# Design review: a minibinder against Leuconostoc dihydrofolate reductase

The target was dihydrofolate reductase from Leuconostoc.

Target sequence: MKKIRMVWAEDSTHAIGKNGQLAWHLPDDLKLFKAETMNTLMVMGRTTWDTIGRPLPGRTSLVLTHQKDFKTPYDDVIIAHSVDEVLDYIEKETRDISIAGGAAIYHAFMPYATDLIVTRIDVTIAGDTFVDAIDLSQFKLVSATAHDKDDKHDYSFVVERYERQN

Starting binder sequence: QDFDSDIKIVGEKIEKIGDYIYRYLKLKLTSEKGNVKYQVLAFVYDKDGELIYLFAFPVKENDFN

Folding the sequences together gives this model.
């Protein structure tokens, strides 16, 4: 079955940032994000697309927007105008799907996500920016892989992988 | 819907950590009904300029001002 994947990182209290910035530098978690989104159809809102301004290498962008006349100069960017249109494109897609962030996009596609990859960082920051609450009651933890701190990583972390249960 | 709100860039920060560049864009999102929210898009680029990380999260109006 095709995977619809969400990937993020948080501390022990679900915090991700302080004063509008990420609260950590974890190169191997950055590489994990790249690896888990590579060769996917990546779903994003128009806001995110306008900001990056070009396709990400090795990924195909699907942009969700209400603007019916929205266009890009790139032939391989897919434009959809509703969640249902996105789901129609996903059904035809042979690659796995990644959901590229933003609270609104995560919220809209959480009911359809099949896989979650969550990096649990071993720190409690005095953070003021949090991931929206995600209901894990419909998911099963299927693996947890530890990464020790080292000279490039200030914190240890655990990568948790979840699969949706019916 | 926040993903298609009227959007203004109201802040930017760039930080280099080792060979990585972190770029943060603070966005003011105004819905059709006039509700205002703020969001940051975080981007991380490697030494070759490839975008390797993207995350969007809600923030407060006064964050990194």
């Amino acid at each position: 079955m095709k995977k619809i994947r969400m990937v993020w990182a948080e501390d022990s209290t679900h915090a991700i940032g302080k004063n509008g910035q990420l609260a950590w530098h974890l190169p191997d978690d950055l590489k994990l994000f790249k690896a888990e989104t590579m060769n996917t159809l990546m779903v994003m809102g128009r806001t995110t697309w306008d900001t990056i301004g070009r396709p990400l290498p090795g990924r195909t962008s699907l942009v969700l927007t209400h603007q019916k006349d929205f266009k890009t100069p790139y032939d391989d960017v897919i434009i959809a105008h509703s969640v249902d249109e996105v789901l129609d494109y996903i059904e035809k897609e042979t690659r796995d799907i990644s959901i590229a962030g933003g609270a609104a996009i995560y919220h809209a596609f959480m009911p359809y996500a099949t896989d979650l990859i969550v990096t649990r960082i071993d720190v409690t920051i005095a953070g003021d920016t949090f991931v929206d609450a995600i209901d894990l009651s419909q998911f099963k933890l299927v693996s947890a892989t530890a990464h020790d701190k080292d000279d490039k990583h200030d914190y240890s972390f655990v990568v948790e992988r979840y699969e949706r249960q019916n | 819907q926040d993903f298609d709100s009227d959007i203004k860039i109201v802040g930017e920060k760039i930080e280099k950590i080792g060979d990585y560049i972190y770029r943060y864009l603070k966005l003011k999102l105004t819905s059709e009904k006039g509700n205002v929210k703020y969001q940051v898009l975080a981007f991380v680029y490697d030494k070759d300029g490839e975008l390797i990380y993207l995350f969007a999260f809600p923030v407060k109006e006064n964050d990194f001002n």

Every structure and binding outcome described here was computed, and none was measured in an assay.

## The second strand and the C-terminal tail

The predicted consequence of Y20L was weaker binding than the starting design, which remained the reference, meaning the best design so far. On the binder's second strand, Tyr20 had rested against the target's His25, Pro27 and Leu30. Leucine kept the first two but no longer reached Leu30, suggesting that this patch needed the span of the aromatic ring.

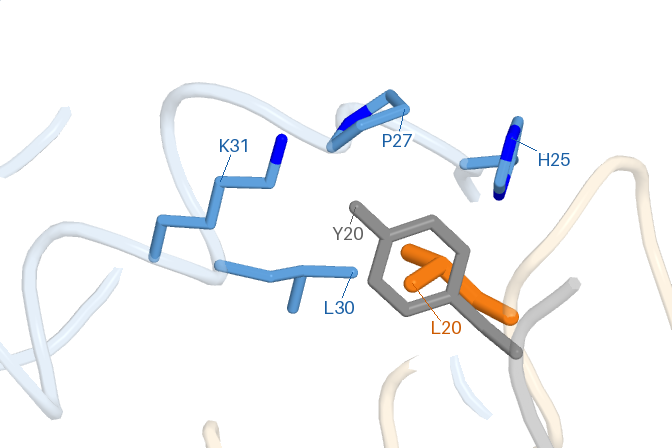
Y20L beside the target's His25, Pro27, Leu30 and Lys31, with the old side chain in gray, the new one in orange and target residues in blue. The close-ups each come from a single predicted structure, whose polar contacts are dashed; the text counts only contacts that most of the models share.

With L25P, binding to the target was predicted to be better, and this mutant became the reference. Proline lay against the target's Thr51, as leucine had. Elsewhere, binder Lys13 gained contacts with target Asn19 and Gln21, and binder Glu50 formed a salt bridge to target Arg59, while binder Asp4 lost its bridge to target Arg46. Proline restricts the backbone and may have adjusted how the second strand sat, but its own contact did not explain the gain.

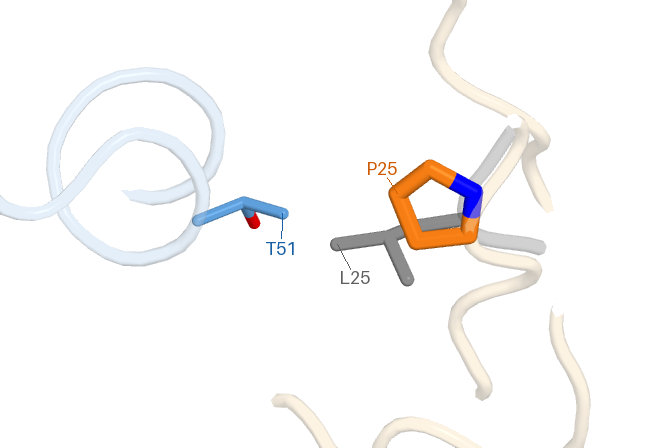
L25P beside the target's Thr51.

D63T made the binder a tighter one than the reference in the predictions, and was carried forward. In the binder's tail, Asp63 had held no lasting contact, and threonine only grazed the target's Asn19 and Gly20. The benefit may have been indirect: binder Phe55 gained packing against target Trp8 and Tyr106, and binder Asp4 recovered its salt bridge.

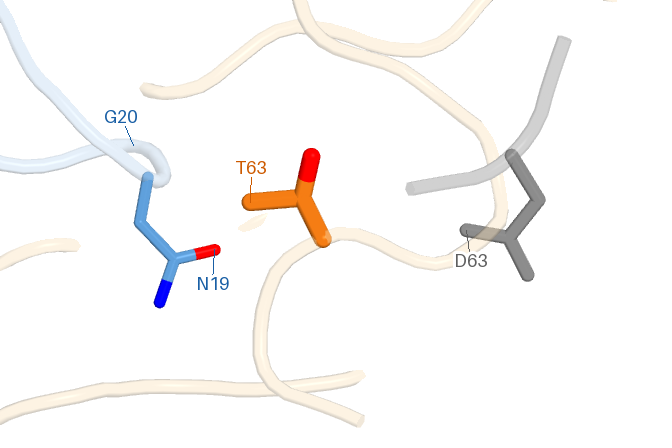
D63T near the target's Asn19 and Gly20, with the old binder laid onto the new pose.

## The N-terminal loop and the His25 patch

After Q1M, F3Y and Y22I together, the modelled interface was far less stable, and all three were dropped. In the binder's N-terminal loop, Met1 only brushed target His66, while Tyr3 kept most of the phenylalanine's contacts and added a hydrogen bond to that histidine. On the second strand, Ile22 still met target Leu22 but lost the tyrosine's packing and hydrogen bond with target His25. That loss looked the most damaging, although this mutant alone could not separate the three mutations.

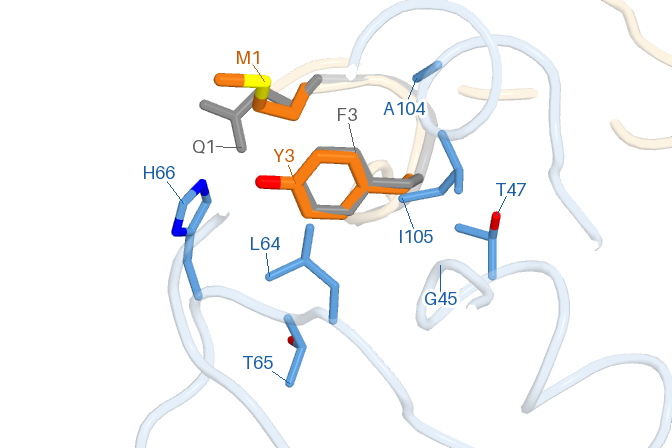
F3Y and Q1M with the target's Gly45, Thr47, Leu64, Thr65, His66, Ala104 and Ile105.

## The third and fourth strands and their connecting loop

The computed consequence of F55R was roughly preserved binding, so the reference stayed. On the binder's fourth strand, Phe55 had packed against the target's Trp8, Ile16 and Tyr106. Arginine made only glancing contact with target Val7, Trp8, Ile16 and Val131. A charge would ordinarily suit such nonpolar surroundings poorly, but new packing by binder Leu27 and Phe57 may have compensated.

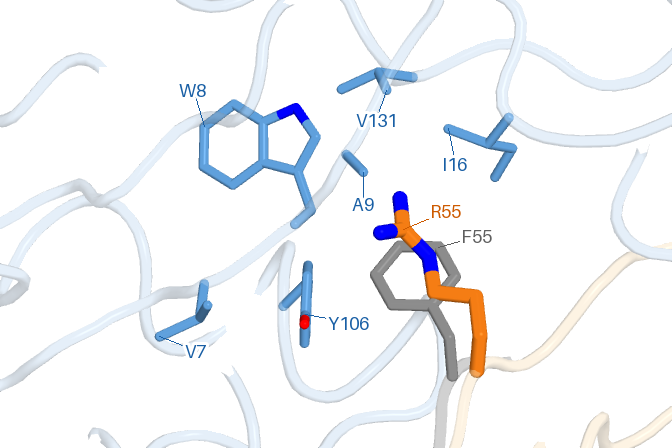
F55R among the target's Val7, Trp8, Ala9, Ile16, Tyr106 and Val131.

With L51F, binding was expected to be poorer, and the mutation was not kept. Binder Leu51, in the loop between the third and fourth strands, had leaned on target Leu56. Phenylalanine retained that contact and added a backbone hydrogen bond to target Arg59, but neighbouring binder Glu50 lost its salt bridge to that arginine. Accommodating the ring may have shifted the loop unfavorably.

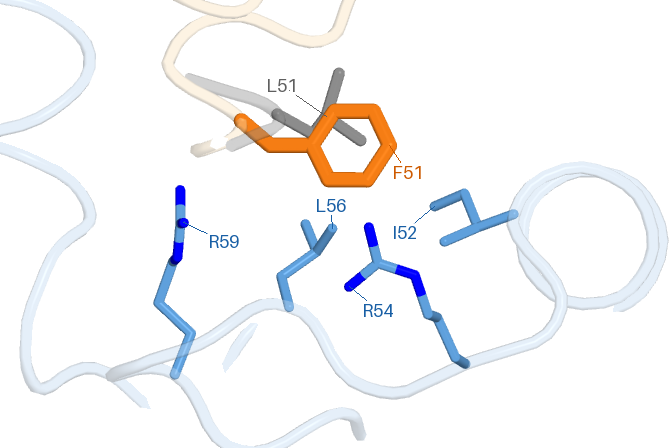
L51F with the target's Ile52, Arg54, Leu56 and Arg59.

F43K left the binder, by prediction, neither tighter nor looser than the reference, which was retained. On the third strand, Phe43 had covered the target's Thr51 and Ile52, whereas lysine hydrogen-bonded to the backbone of Thr51. Either the polar contact made up for the lost packing, or the ring had contributed little.

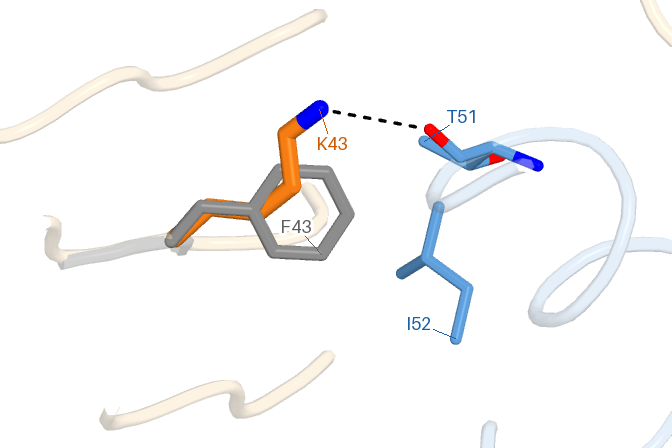
F43K beside the target's Thr51 and Ile52.

The predicted interface after L51A was less stable, so leucine stayed. Alanine was too short to reach target Leu56, and a new backbone hydrogen bond to target Arg59 did not rescue the mutant. Since both a larger and a smaller side chain had fared worse, this loop position appeared to favor leucine's size and shape.

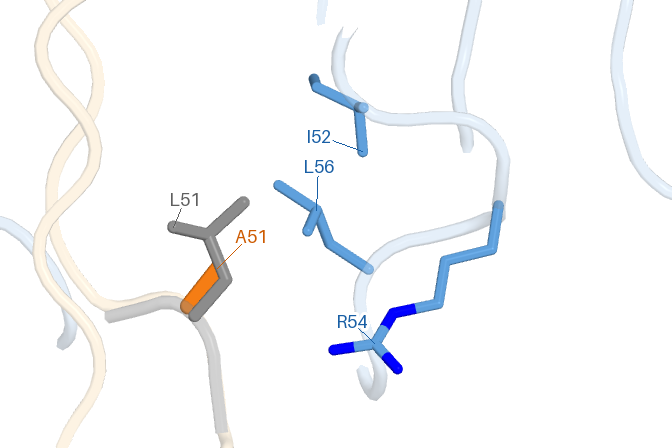
L51A with the target's Ile52, Arg54 and Leu56.

The predicted consequence of L54P was greatly weakened binding, and the mutation was discarded. Binder Leu54, on the fourth strand, had touched both Phe33 and Ala100 of the target, while proline reached only Phe33. Binder Ile52 also lost its contact with target Leu30. Proline lacks the backbone NH used in strand pairing, so it may have disturbed this strand as well as removing nonpolar bulk.

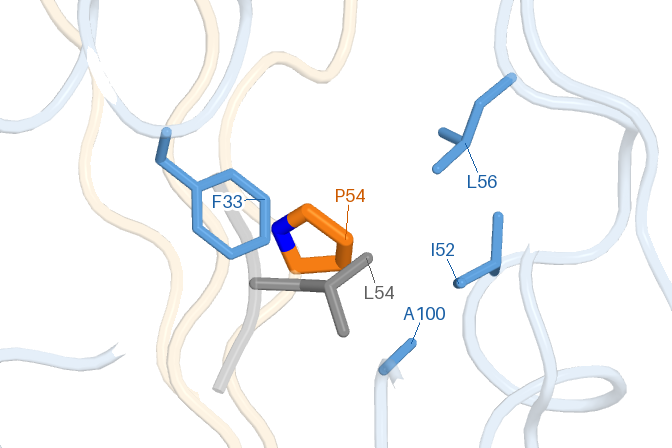
L54P among the target's Phe33, Ile52, Leu56 and Ala100.

## Around the target's Gly20 loop

With F57N, binding was computed to be far poorer, and the reference was unchanged. Phe57, on the binder's fourth strand, had lain across the target's Ile16, Gly20, Gln21 and Thr129. In the new pose, asparagine instead met target Trp8 and Tyr106, hydrogen-bonding to the latter, while binder Phe55 lost contact with that tyrosine. The small polar amide apparently could not replace broad nonpolar contact at the original patch.

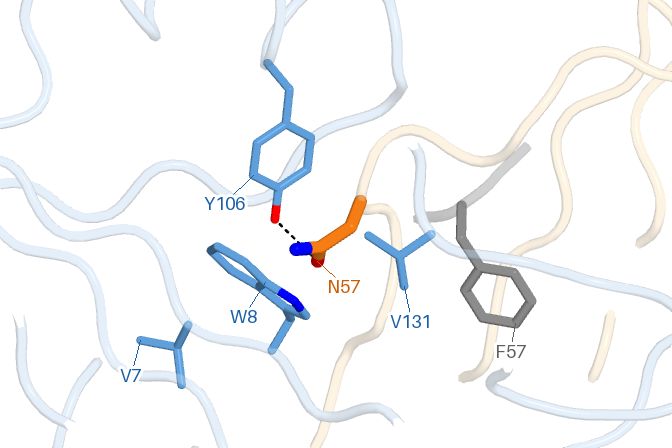
F57N with the target's Val7, Trp8, Tyr106 and Val131, the old binder being laid onto the new pose.

Y22I alone made the binder much looser than the reference in the predictions, and was rejected. Binder Tyr22 had packed against target Leu22 and His25 and hydrogen-bonded to the histidine. Isoleucine, with neither ring nor hydroxyl, merely skimmed target Leu22 and Leu30. The binder's Tyr20, Tyr24 and Ala42 lost packing too, suggesting that Tyr22 supported a cluster of contacts. This mutation could by itself have accounted for the earlier triple mutant's decline.

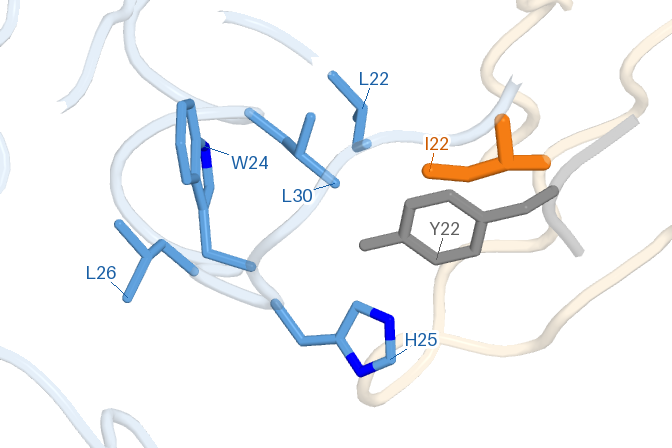
Y22I with the target's Leu22, Trp24, His25, Leu26 and Leu30.

After V40R, the modelled interface was far less stable, and valine was kept. Both side chains reached target Gly20 from the binder's third strand, but with arginine present, binder Phe57 and Phe64 lost their contacts with that glycine. Glycine allows close approach to the backbone, and the long, charged arginine probably crowded out the residues sharing this surface.

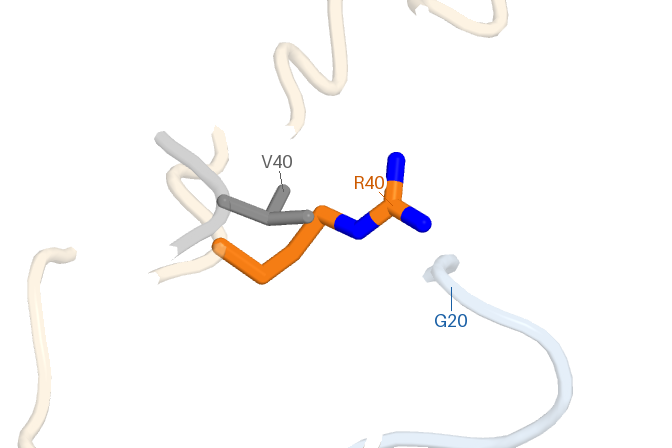
V40R beside the target's Gly20.

## The Thr51 helix and the Phe33 surface

The expected consequence of F43S was essentially preserved binding, and the reference stood. Serine gave up the ring's packing on target Thr51 and Ile52 and found no steady partner, while binder Leu54 picked up contact with target Ile52. Together with the lysine mutant, this suggested that binder position 43 did not need a large hydrophobic side chain.

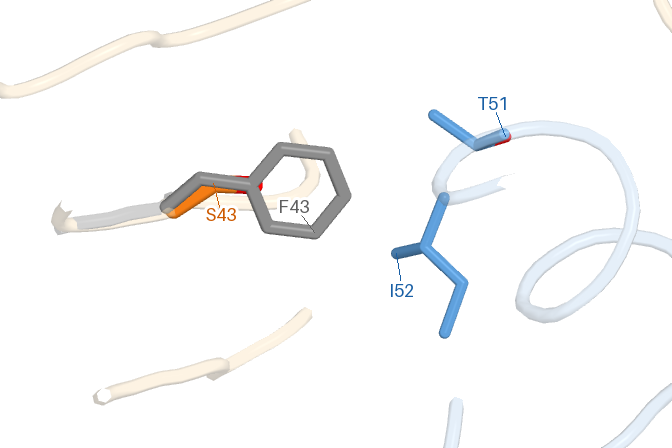
F43S near the target's Thr51 and Ile52.

When L54F and F57M were made together, binding was predicted to be better, and the double mutant became the reference. On the fourth strand, Phe54 kept leucine's contacts with target Phe33 and Ala100 and extended to target Met42, Ile52 and Leu56. Binder Met57 held the same patch as the phenylalanine before it, which asparagine had failed to do. Fuller occupation of the hydrophobic pocket by Phe54 was a plausible explanation, but neither mutation was tried alone.

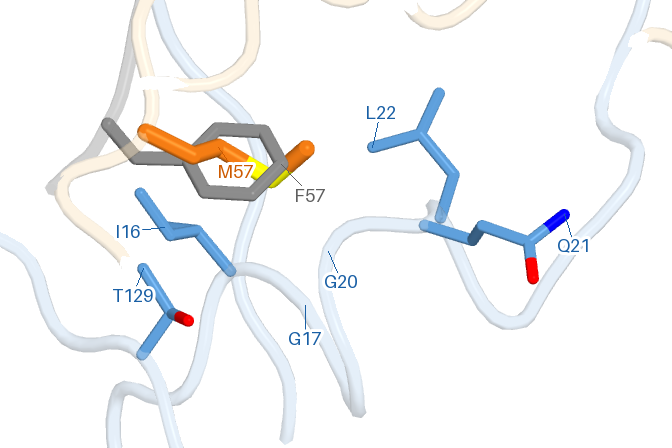
F57M with the target's Ile16, Gly17, Gly20, Gln21, Leu22 and Thr129.

Y53F was computed to make the binder neither tighter nor looser than the reference, and was not adopted. Tyr53, also on the fourth strand, had rested on target Leu30 and Phe33. Phenylalanine kept both and added target Leu22. The ring seemed to do the work here, with little contribution from the hydroxyl.

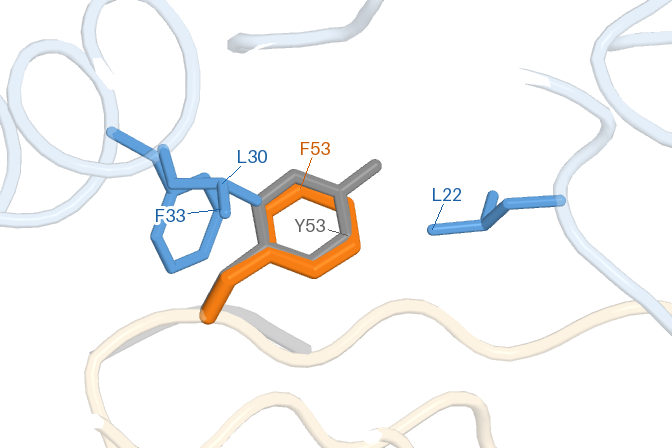
Y53F against the target's Leu22, Leu30 and Phe33.

## The Gln21 edge and the Arg46 region

The modelled interface after Y24R was less stable, so tyrosine remained. From the binder's second strand, Tyr24 had lain against target Gln21 and hydrogen-bonded to the backbone of target Leu22. Arginine kept the packing but lost the bond, and binder Lys13 and Phe64 came away from target Gln21. The rigid ring probably placed its hydrogen-bonding group more suitably than the flexible arginine could.

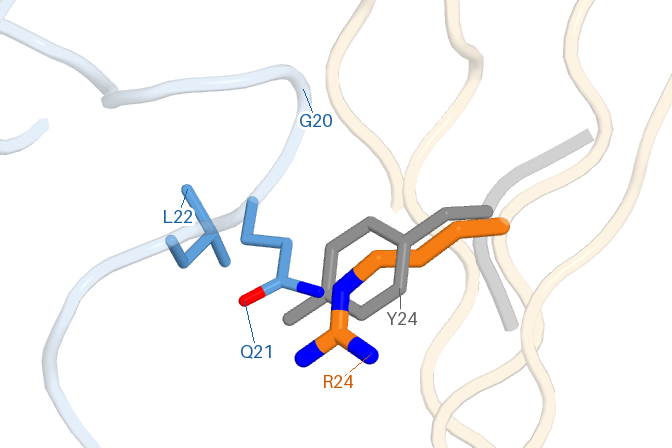
Y24R beside the target's Gly20, Gln21 and Leu22.

The predicted consequence of D4L, F43M and A56L together was stronger binding, and all three were kept. In the N-terminal loop, Leu4 only grazed target Arg46 and Thr47, giving up the aspartate's salt bridge to Arg46 and its hydrogen bonds to target Thr65 and His66. Binder Phe3 lost its backbone hydrogen bonds as well. On the third strand, Met43 kept contact with target Ile52 but not Thr51.

On the fourth strand, Ala56 had made only faint contacts, whereas Leu56 settled against target Thr47. The binder's Ile7, Pro25 and Leu41 also gained packing along that target helix. Better nonpolar coverage may have outweighed the lost polar bonds, which must compete with water, but no single mutation could be credited.

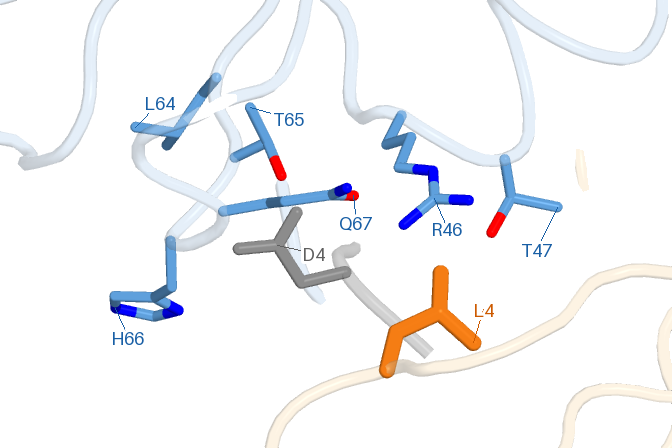
D4L with the target's Arg46, Thr47, Leu64, Thr65, His66 and Gln67.

## The interface as a whole

The best design overall carried D4L, L25P, F43M, L54F, A56L, F57M and D63T. It was predicted to bind far better than the starting design, and its interface was modelled with confidence.

Final binder sequence: QDFLSDIKIVGEKIEKIGDYIYRYPKLKLTSEKGNVKYQVLAMVYDKDGELIYFFLMPVKENTFN

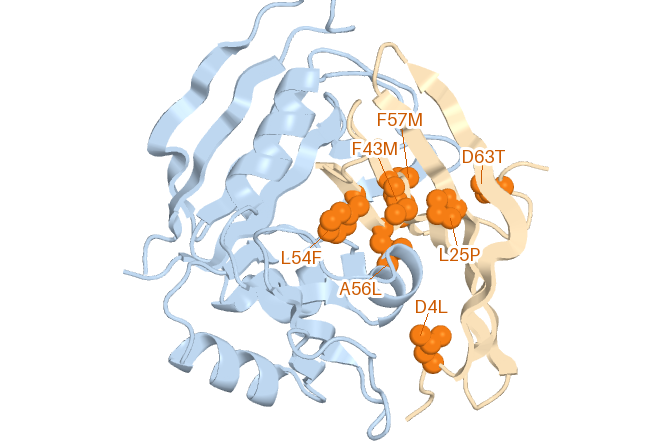
The whole final complex, with the target in pale blue, the binder in pale orange and the side chains that differ from the start as orange spheres.

The predictions favored a row of tyrosines on the binder's second strand, facing the target from Gln21 to Leu30. Tyr22 mattered most, offering both a ring and a hydrogen bond to target His25. Tyr20 supplied reach, and Tyr24 a hydrogen bond to the target's backbone.

They also favored nonpolar side chains sized to each site: leucine at binder position 51, a bulky hydrophobe at 54 for the pocket around target Phe33, methionine or phenylalanine at 57, and compact valine at 40 against target Gly20. Binder Pro25 and Thr63 each helped, for reasons their own contacts left unclear, while Leu4, Met43 and Leu56 were supported only as a set. Position 43 accepted varied chemistry, 53 did without its hydroxyl, and 55 tolerated arginine.

The changes to avoid, by these predictions, were aliphatic replacements at binder positions 20 and 22, arginine at 24 or 40, a much larger or smaller residue at 51, proline at 54 and a small polar residue at 57.